Client: The target is a carrier domain-containing protein from Actinomycetes: MGLRTATRTGRGADINTDELSPESIQLWLTGLVARHVERPPMEIDRDVPLSEYGLDSVYVLALCADIEDHWGVSVEPTLMWDYPTIAGFGNALLELINESRPVS

The starting minibinder is: SPSREEKIRDLLEEMLPVLIEMAERDDDADEEMEDLMDEAFEALERGAPASTERRLLREFIRLLRRRRRQ

Predicted starting complex, target first:
């Protein structure tokens, strides 16, 4: 009983920076991209392909290094072509992180 | 339309000149960097399975992480 329908799901209070969520991952990625292109984070649109910010494919390798340092997961460098926006890439990254944590 | 394998090879082609530049700037590139350069050059010249090329990209990522700690 006491299921998620009334107490947890759909409530605005479910967003928490200490918990893994699409929003927290997207915020983290936005900060990384903003620092790399030397622009304020508010100028980075989560739905714009990263190539439009002038990021080359070698940046993909640097991004993988940052993710591994921060989240402890290995990301295939080609994932960005499948999910070229912060929003899409963030969702894929969240899934990878969740897969890496249930056992250890 | 390029395959995932073609994208991996394109990354490897872009990685090698960056790696060479890093080694030249440092003057004392270590054995791991030299081995990576040799393997990447060989993979690009002779071809290699995608799994090998992915491993080389992974090793470059580890190299980038190591340098950030310094």
């Amino acid at each position: 009983m006491g299921l998620r329908t009334a107490t947890r799901t759909g409530r605005g209070a479910d967003i928490n920076t200490d918990e893994l969520s699409p929003e927290s991952i997207q915020l983290w990625l936005t900060g990384l991209v903003a620092r790399h292109v030397e622009r304020p984070p508010m100028e980075i649109d989560r739905d714009v392909p990263l190539s439009e910010y002038g990021l080359d494919s070698v940046y993909v390798l640097a991004l993988c290094a940052d993710i591994e340092d921060h989240w402890g997961v290995s990301v295939e460098p080609t994932l960005m072509w499948d999910y070229p926006t912060i929003a899409g890439f963030g969702n894929a990254l969240l899934e990878l992180i969740n897969e890496s944590r249930p056992v250890s | 339309s390029p395959s995932r394998e073609e994208k991996i090879r394109d990354l490897l082609e872009e990685m090698l000149p960056v790696l060479i530049e890093m080694a030249e700037r440092d003057d004392d590139a270590d054995e791991e960097m030299e081995d990576l350069m040799d393997e990447a050059f060989e993979a690009l010249e002779r071809g290699a399975p995608a799994s090998t090329e992915r491993r080389l990209l992974r090793e470059f990522i580890r190299l980038l992480r190591r340098r950030r700690r310094q």

Consultant: Every structure and binding effect here is evaluated in silico by a model rather than measured.

Client: With R4V/F60M/I61V, does the binder become less sticky toward the target?

Consultant: Yes, it is predicted to be far less sticky, with no reliable pose. In the starting binder, Arg4 on helix 1 hydrogen-bonds to the target's Thr78 and pairs with its Asp82. On helix 3, Phe60 and Ile61 cover the target's Leu61, with Ile61 also reaching Cys64 and Ala65. Losing both polar links and hydrophobic bulk may be too much.

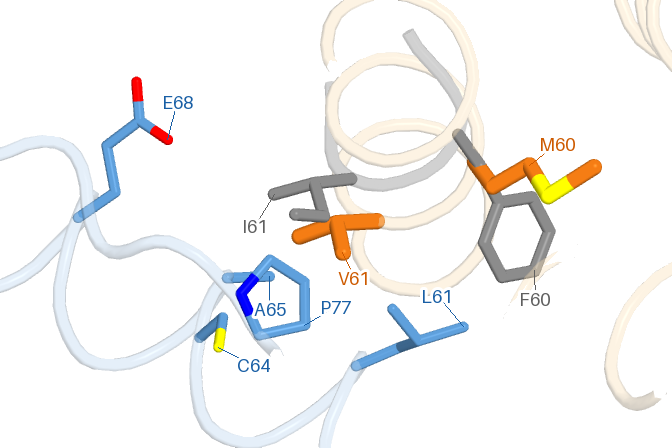
I61V and F60M near the target's Leu61, Cys64 and Ala65, with old side chains gray, new ones orange and target residues blue. These views use one predicted model apiece and draw its polar contacts as dashes; a bond that most other predictions lack is treated as absent in the text.

Client: Does L11Q/E14Y/R58G push affinity up or down?

Consultant: Sharply down, in the prediction, and the binder finds no convincing placement. Its Leu11 rests against the target's Ser57 and Trp81, and its Glu14 hydrogen-bonds to that serine. Its Arg58 holds the target's Glu68 and the backbone of Val75. Glutamine makes a greasy contact polar, while glycine removes a charge and can loosen a helix.

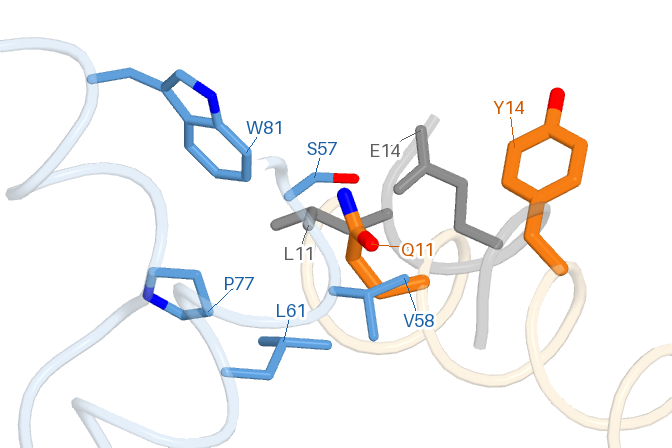
L11Q and E14Y beside the target's Ser57, Val58 and Trp81.

Client: Does R58P/R65M undermine what the current lead does well?

Consultant: Yes, severely: no dependable complex is predicted. Both binder arginines form salt bridges with the target's Glu68, and Arg65 also pairs with its Asp69. The swaps leave that acidic patch without these partners, and proline probably distorts helix 3.

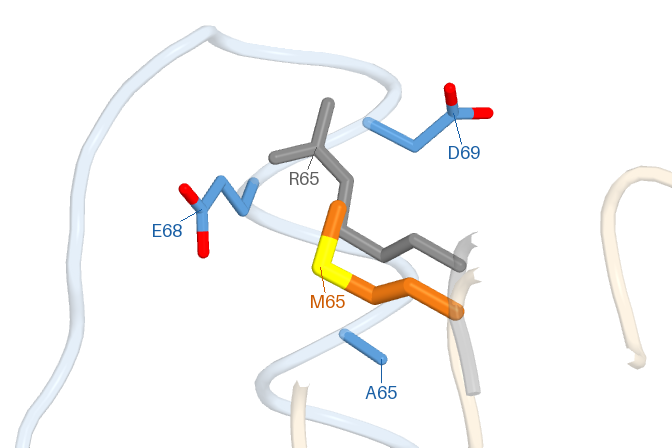
R65M facing the target's Ala65, Glu68 and Asp69.

Client: What would you expect from E14Q/M15R/R58M?

Consultant: Expect much weaker binding, with the pose left uncertain. The binder's Met15 lies against the target's Leu61, an awkward place for arginine's charge. Methionine at binder position 58 cannot replace the salt bridge to the target's Glu68. Either could matter more than the mild change at 14.

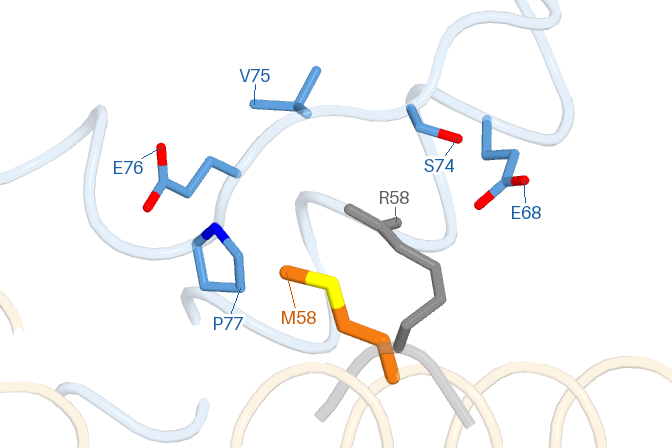
R58M, laid onto the earlier design's pose, near the target's Glu68 and Val75.

Client: Is the binder less sticky with I61L/R68I?

Consultant: Yes, far less by prediction, and no pose is trustworthy. The binder's Arg68 pairs with the target's Asp66 and Asp69 and hydrogen-bonds to the backbone of Ala62. Isoleucine can do none of that. Leucine at binder position 61 stays hydrophobic, though its branching may fit differently.

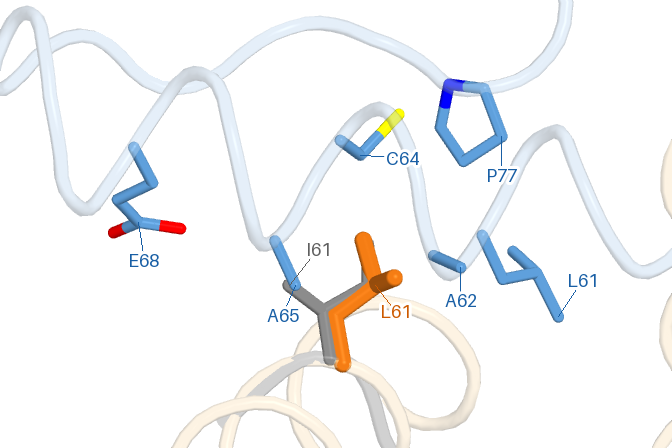
I61L, laid onto the earlier design's pose, by the target's Leu61, Cys64 and Ala65.

Client: Which way does K7R/R55A move affinity?

Consultant: Up, the model says, and this becomes the current lead, carrying both swaps forward. On helix 1, the binder's Lys7 leans on the target's Trp81. Arginine keeps that contact and adds a salt bridge to the target's Asp82, a plausible source of the gain. Binder position 55 has no lasting target contact before or after, though an indirect contribution is possible.

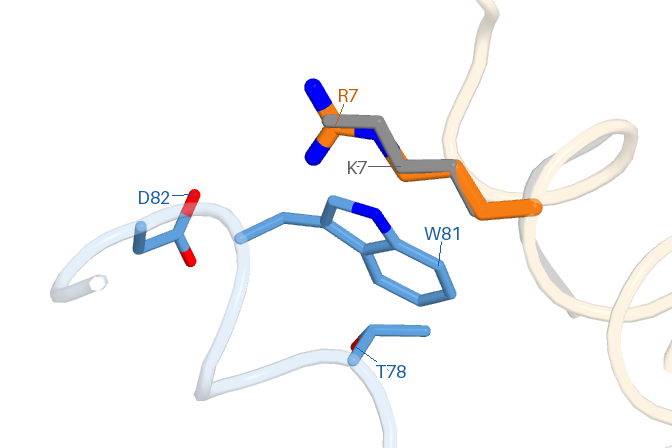
K7R beside the target's Thr78, Trp81 and Asp82.

Client: Does L57A/R68F undercut the current lead?

Consultant: Yes, predicted binding falls steeply and the pose becomes unreliable. The binder's Leu57 helps cover the target's Leu61, which alanine is probably too short to do. Phenylalanine gives up the binder's Arg68 links to the target's Asp66 and Ala62 backbone.

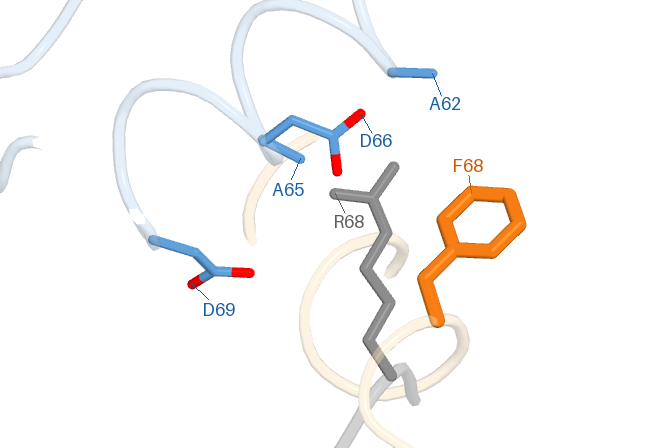
R68F, laid onto the earlier design's pose, near the target's Ala62, Asp66 and Asp69.

Client: What should I expect from E14Y/R58K?

Consultant: Expect much weaker binding, without a credible pose. In the current lead, the binder's Glu14 only grazes the target's Ser57 and Val58, and tyrosine may crowd them. Lysine keeps the charge of the binder's Arg58 but may not span the target's Glu68 and Val75 backbone. Neither swap appears alone, so the cause stays open.

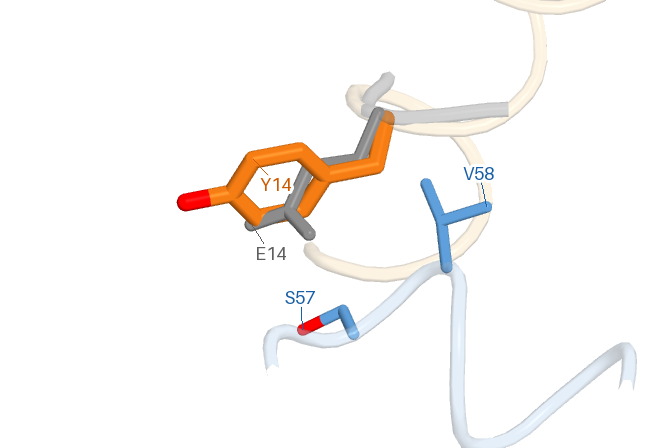
E14Y next to the target's Ser57 and Val58.

Client: Does E14Q/R65K make the binder less sticky?

Consultant: No, it is predicted to be about equally sticky, so the current lead stays. The binder's Gln14 settles against the target's Ser57. Its Lys65 keeps the packing and the salt bridge to the target's Glu68 but drops the one to Asp69. The binder's Arg69 picks that up, which may compensate.

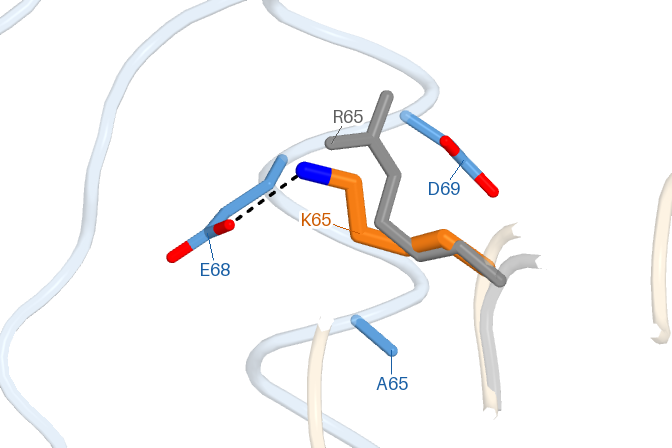
R65K against the target's Ala65, Glu68 and Asp69.

Client: Does affinity go up or down with L64V/R68N?

Consultant: Far down, as computed. The binder's Val64 still touches the target's Ala65, as leucine does. Its Asn68 offers the target's Asp66 a hydrogen bond in place of a salt bridge, and the link to the Ala62 backbone goes. Lost charge and reach are likely causes, though the smaller valine could contribute.

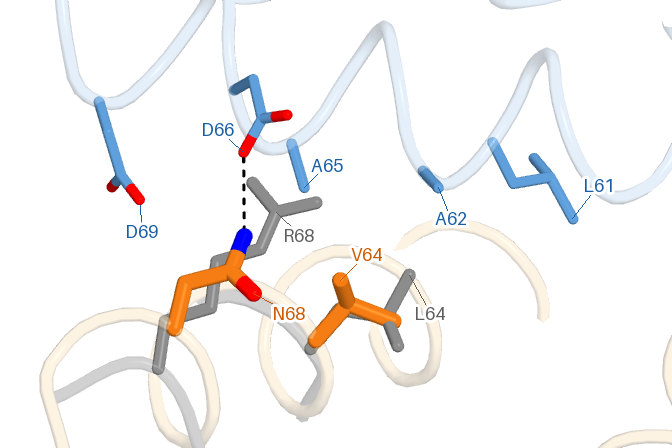
R68N and L64V near the target's Ala62, Ala65 and Asp66.

Client: Does D10A/E14D/V18G undermine the current lead?

Consultant: Yes, the model predicts weaker binding. Binder position 10 has no steady contact either way, and Asp14 gains a hydrogen bond to the target's Ser57. But Gly18 hardly reaches the target's Val58, which valine covers. The binder's Arg4 also leaves the target's Thr78 and Asp82 for Glu76, suggesting that helix 1 shifts.

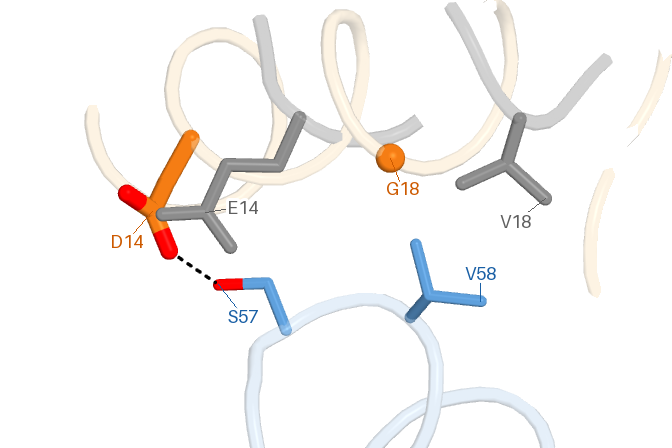
E14D and V18G beside the target's Ser57 and Val58.

Client: What would F60W/R65N do against the target?

Consultant: Expect far weaker binding, with no settled pose. Asparagine is short and neutral, a poor substitute for the binder's Arg65 opposite the target's Glu68 and Asp69. Tryptophan also puts a larger ring where the binder's Phe60 meets the target's Leu61.

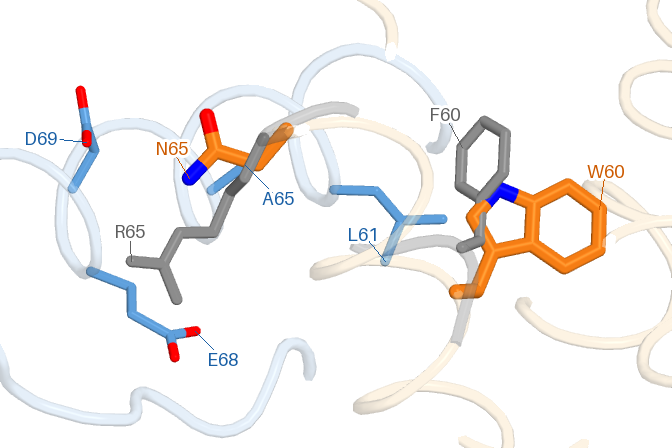
R65N and F60W near the target's Leu61, Glu68 and Asp69.

Client: And with F60W/R68K, is the binder less sticky?

Consultant: Yes, less sticky in the prediction. The binder's Trp60 does lie against the target's Leu61 here, so the ring alone probably doesn't explain the previous trial's collapse. Its Lys68 keeps the salt bridge to the target's Asp66 but loses the hydrogen bond to the Ala62 backbone, hinting that arginine supplies more than charge.

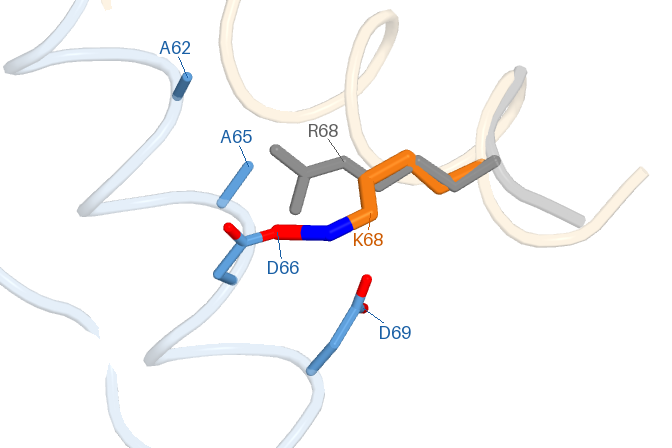
R68K facing the target's Ala62, Asp66 and Asp69.

Client: Does R54L/F60I raise or lower affinity?

Consultant: It lowers predicted affinity. On helix 3, the binder's Arg54 pairs with Glu76 in a target loop, and leucine trades that for packing against Glu76 and Pro77. The binder's Ile60 scarcely reaches the target's Leu61. Its Arg4 again abandons the target's Thr78 and Asp82 for Glu76. The new packing apparently cannot cover these losses.

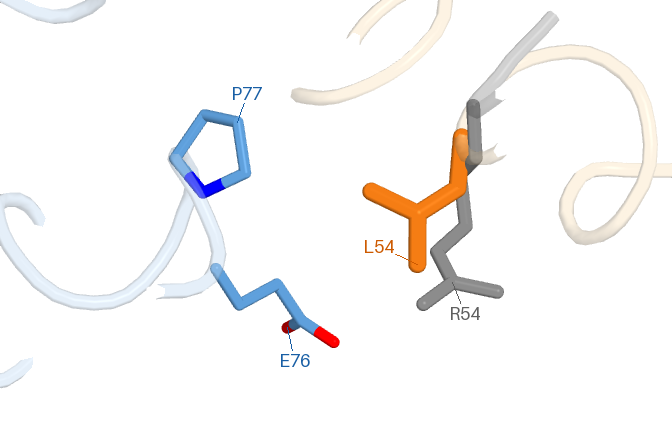
R54L beside the target's Glu76 and Pro77.

Client: Does L11V/R65D weaken what the current lead has?

Consultant: Yes, drastically by prediction, leaving no reliable pose. Aspartate at binder position 65 would face the target's Glu68 and Asp69, likely turning attraction into repulsion. Valine also shortens the binder's Leu11, which in the current lead touches the target's Ser57, Pro77 and Trp81.

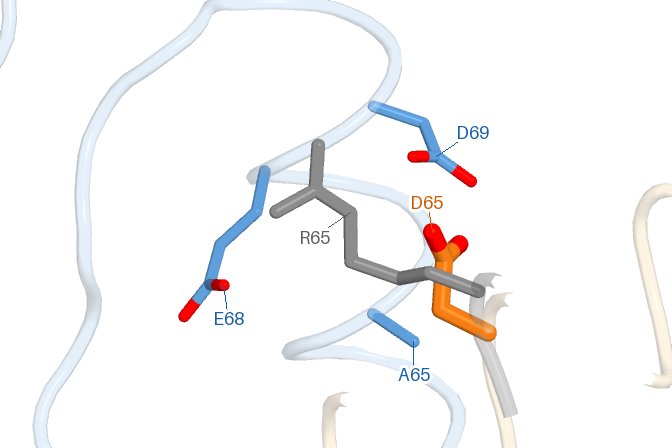
R65D, laid onto the earlier design's pose, opposite the target's Glu68 and Asp69.

Client: What do you expect from M15I/R54W/L64M?

Consultant: Expect much weaker binding. The binder's Ile15 only brushes the target's Val58 and Leu61, and its Met64 loses hold of the target's Ala65. Its Trp54 rests on the target's Glu76 and Pro77 but forfeits the salt bridge. Elsewhere, the binder's Ile61 leaves the target's Cys64 and its Arg4 loses its polar links, so the fit seems to loosen broadly.

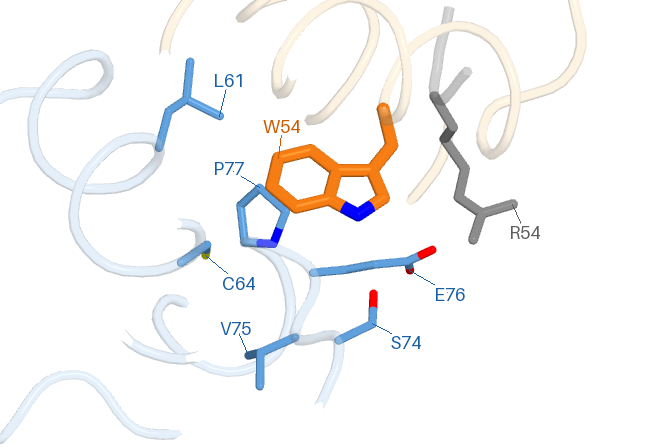
R54W near the target's Val75, Glu76 and Pro77.

Client: With R4Y/L11I/R65K, does the binder become less sticky?

Consultant: No, it is predicted to become stickier, and this is now the current lead. The binder's Tyr4 lies against the target's Thr78 without arginine's polar links, but its Arg7 still holds the target's Asp82 and now touches Thr78. Its Ile11 exchanges the target's Ser57 for Leu61 while keeping Pro77 and Trp81, a more hydrophobic setting. Its Lys65 retains the salt bridge to the target's Glu68.

The binder's Pro2 also meets the target's Trp81, although its Glu14 comes close to the like-charged target Asp56. Since R65K was part of a neutral trial, I suspect the helix 1 swaps, but none is isolated.

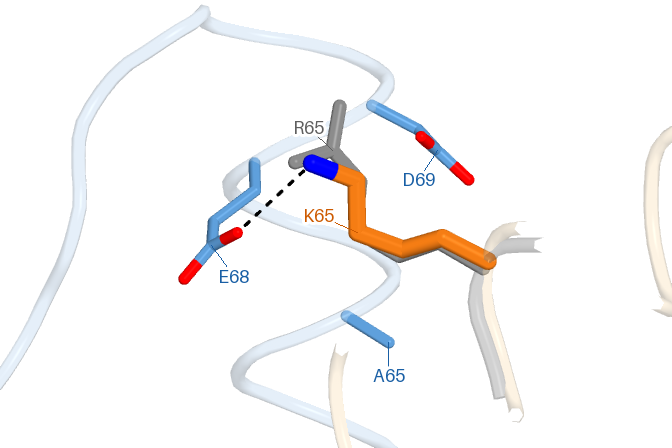
R65K alongside the target's Ala65, Glu68 and Asp69.

Client: Which design comes out best overall?

Consultant: That one, carrying R4Y/K7R/L11I/R55A/R65K. It has a confidently modelled interface and is predicted to bind better than the start: SPSYEERIRDILEEMLPVLIEMAERDDDADEEMEDLMDEAFEALERGAPASTERALLREFIRLLKRRRRQ

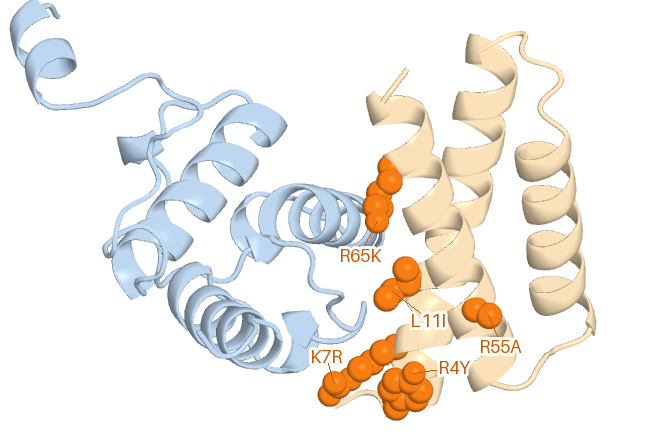
The final complex, with the target pale blue, the binder pale orange and side chains that differ from the start as orange spheres.

Client: What does this target want from a binder?

Consultant: The predictions favor a hydrophobic center bordered by positive charge, though every trial combines swaps, so single positions are inferred. Binder residues Ile11, Met15, Leu57, Phe60 and Ile61 surround the target's Leu61, while Val18 covers its Val58 and Leu64 its Ala65. At the target's Thr78, Trp81 and Asp82, they favor Tyr4, Ile8 and Arg7, which combine packing with a salt bridge.

Along helix 3, they favor arginine at binder positions 54, 58 and 68, facing the target's Glu76, Glu68 and Asp66 respectively. Position 65 takes arginine or lysine, with the binder's Arg69 available for the target's Asp69. They argue against neutral or acidic replacements at 54, 58, 65 and 68, against smaller or polar side chains in the hydrophobic center, and against proline or glycine in the contacting helices.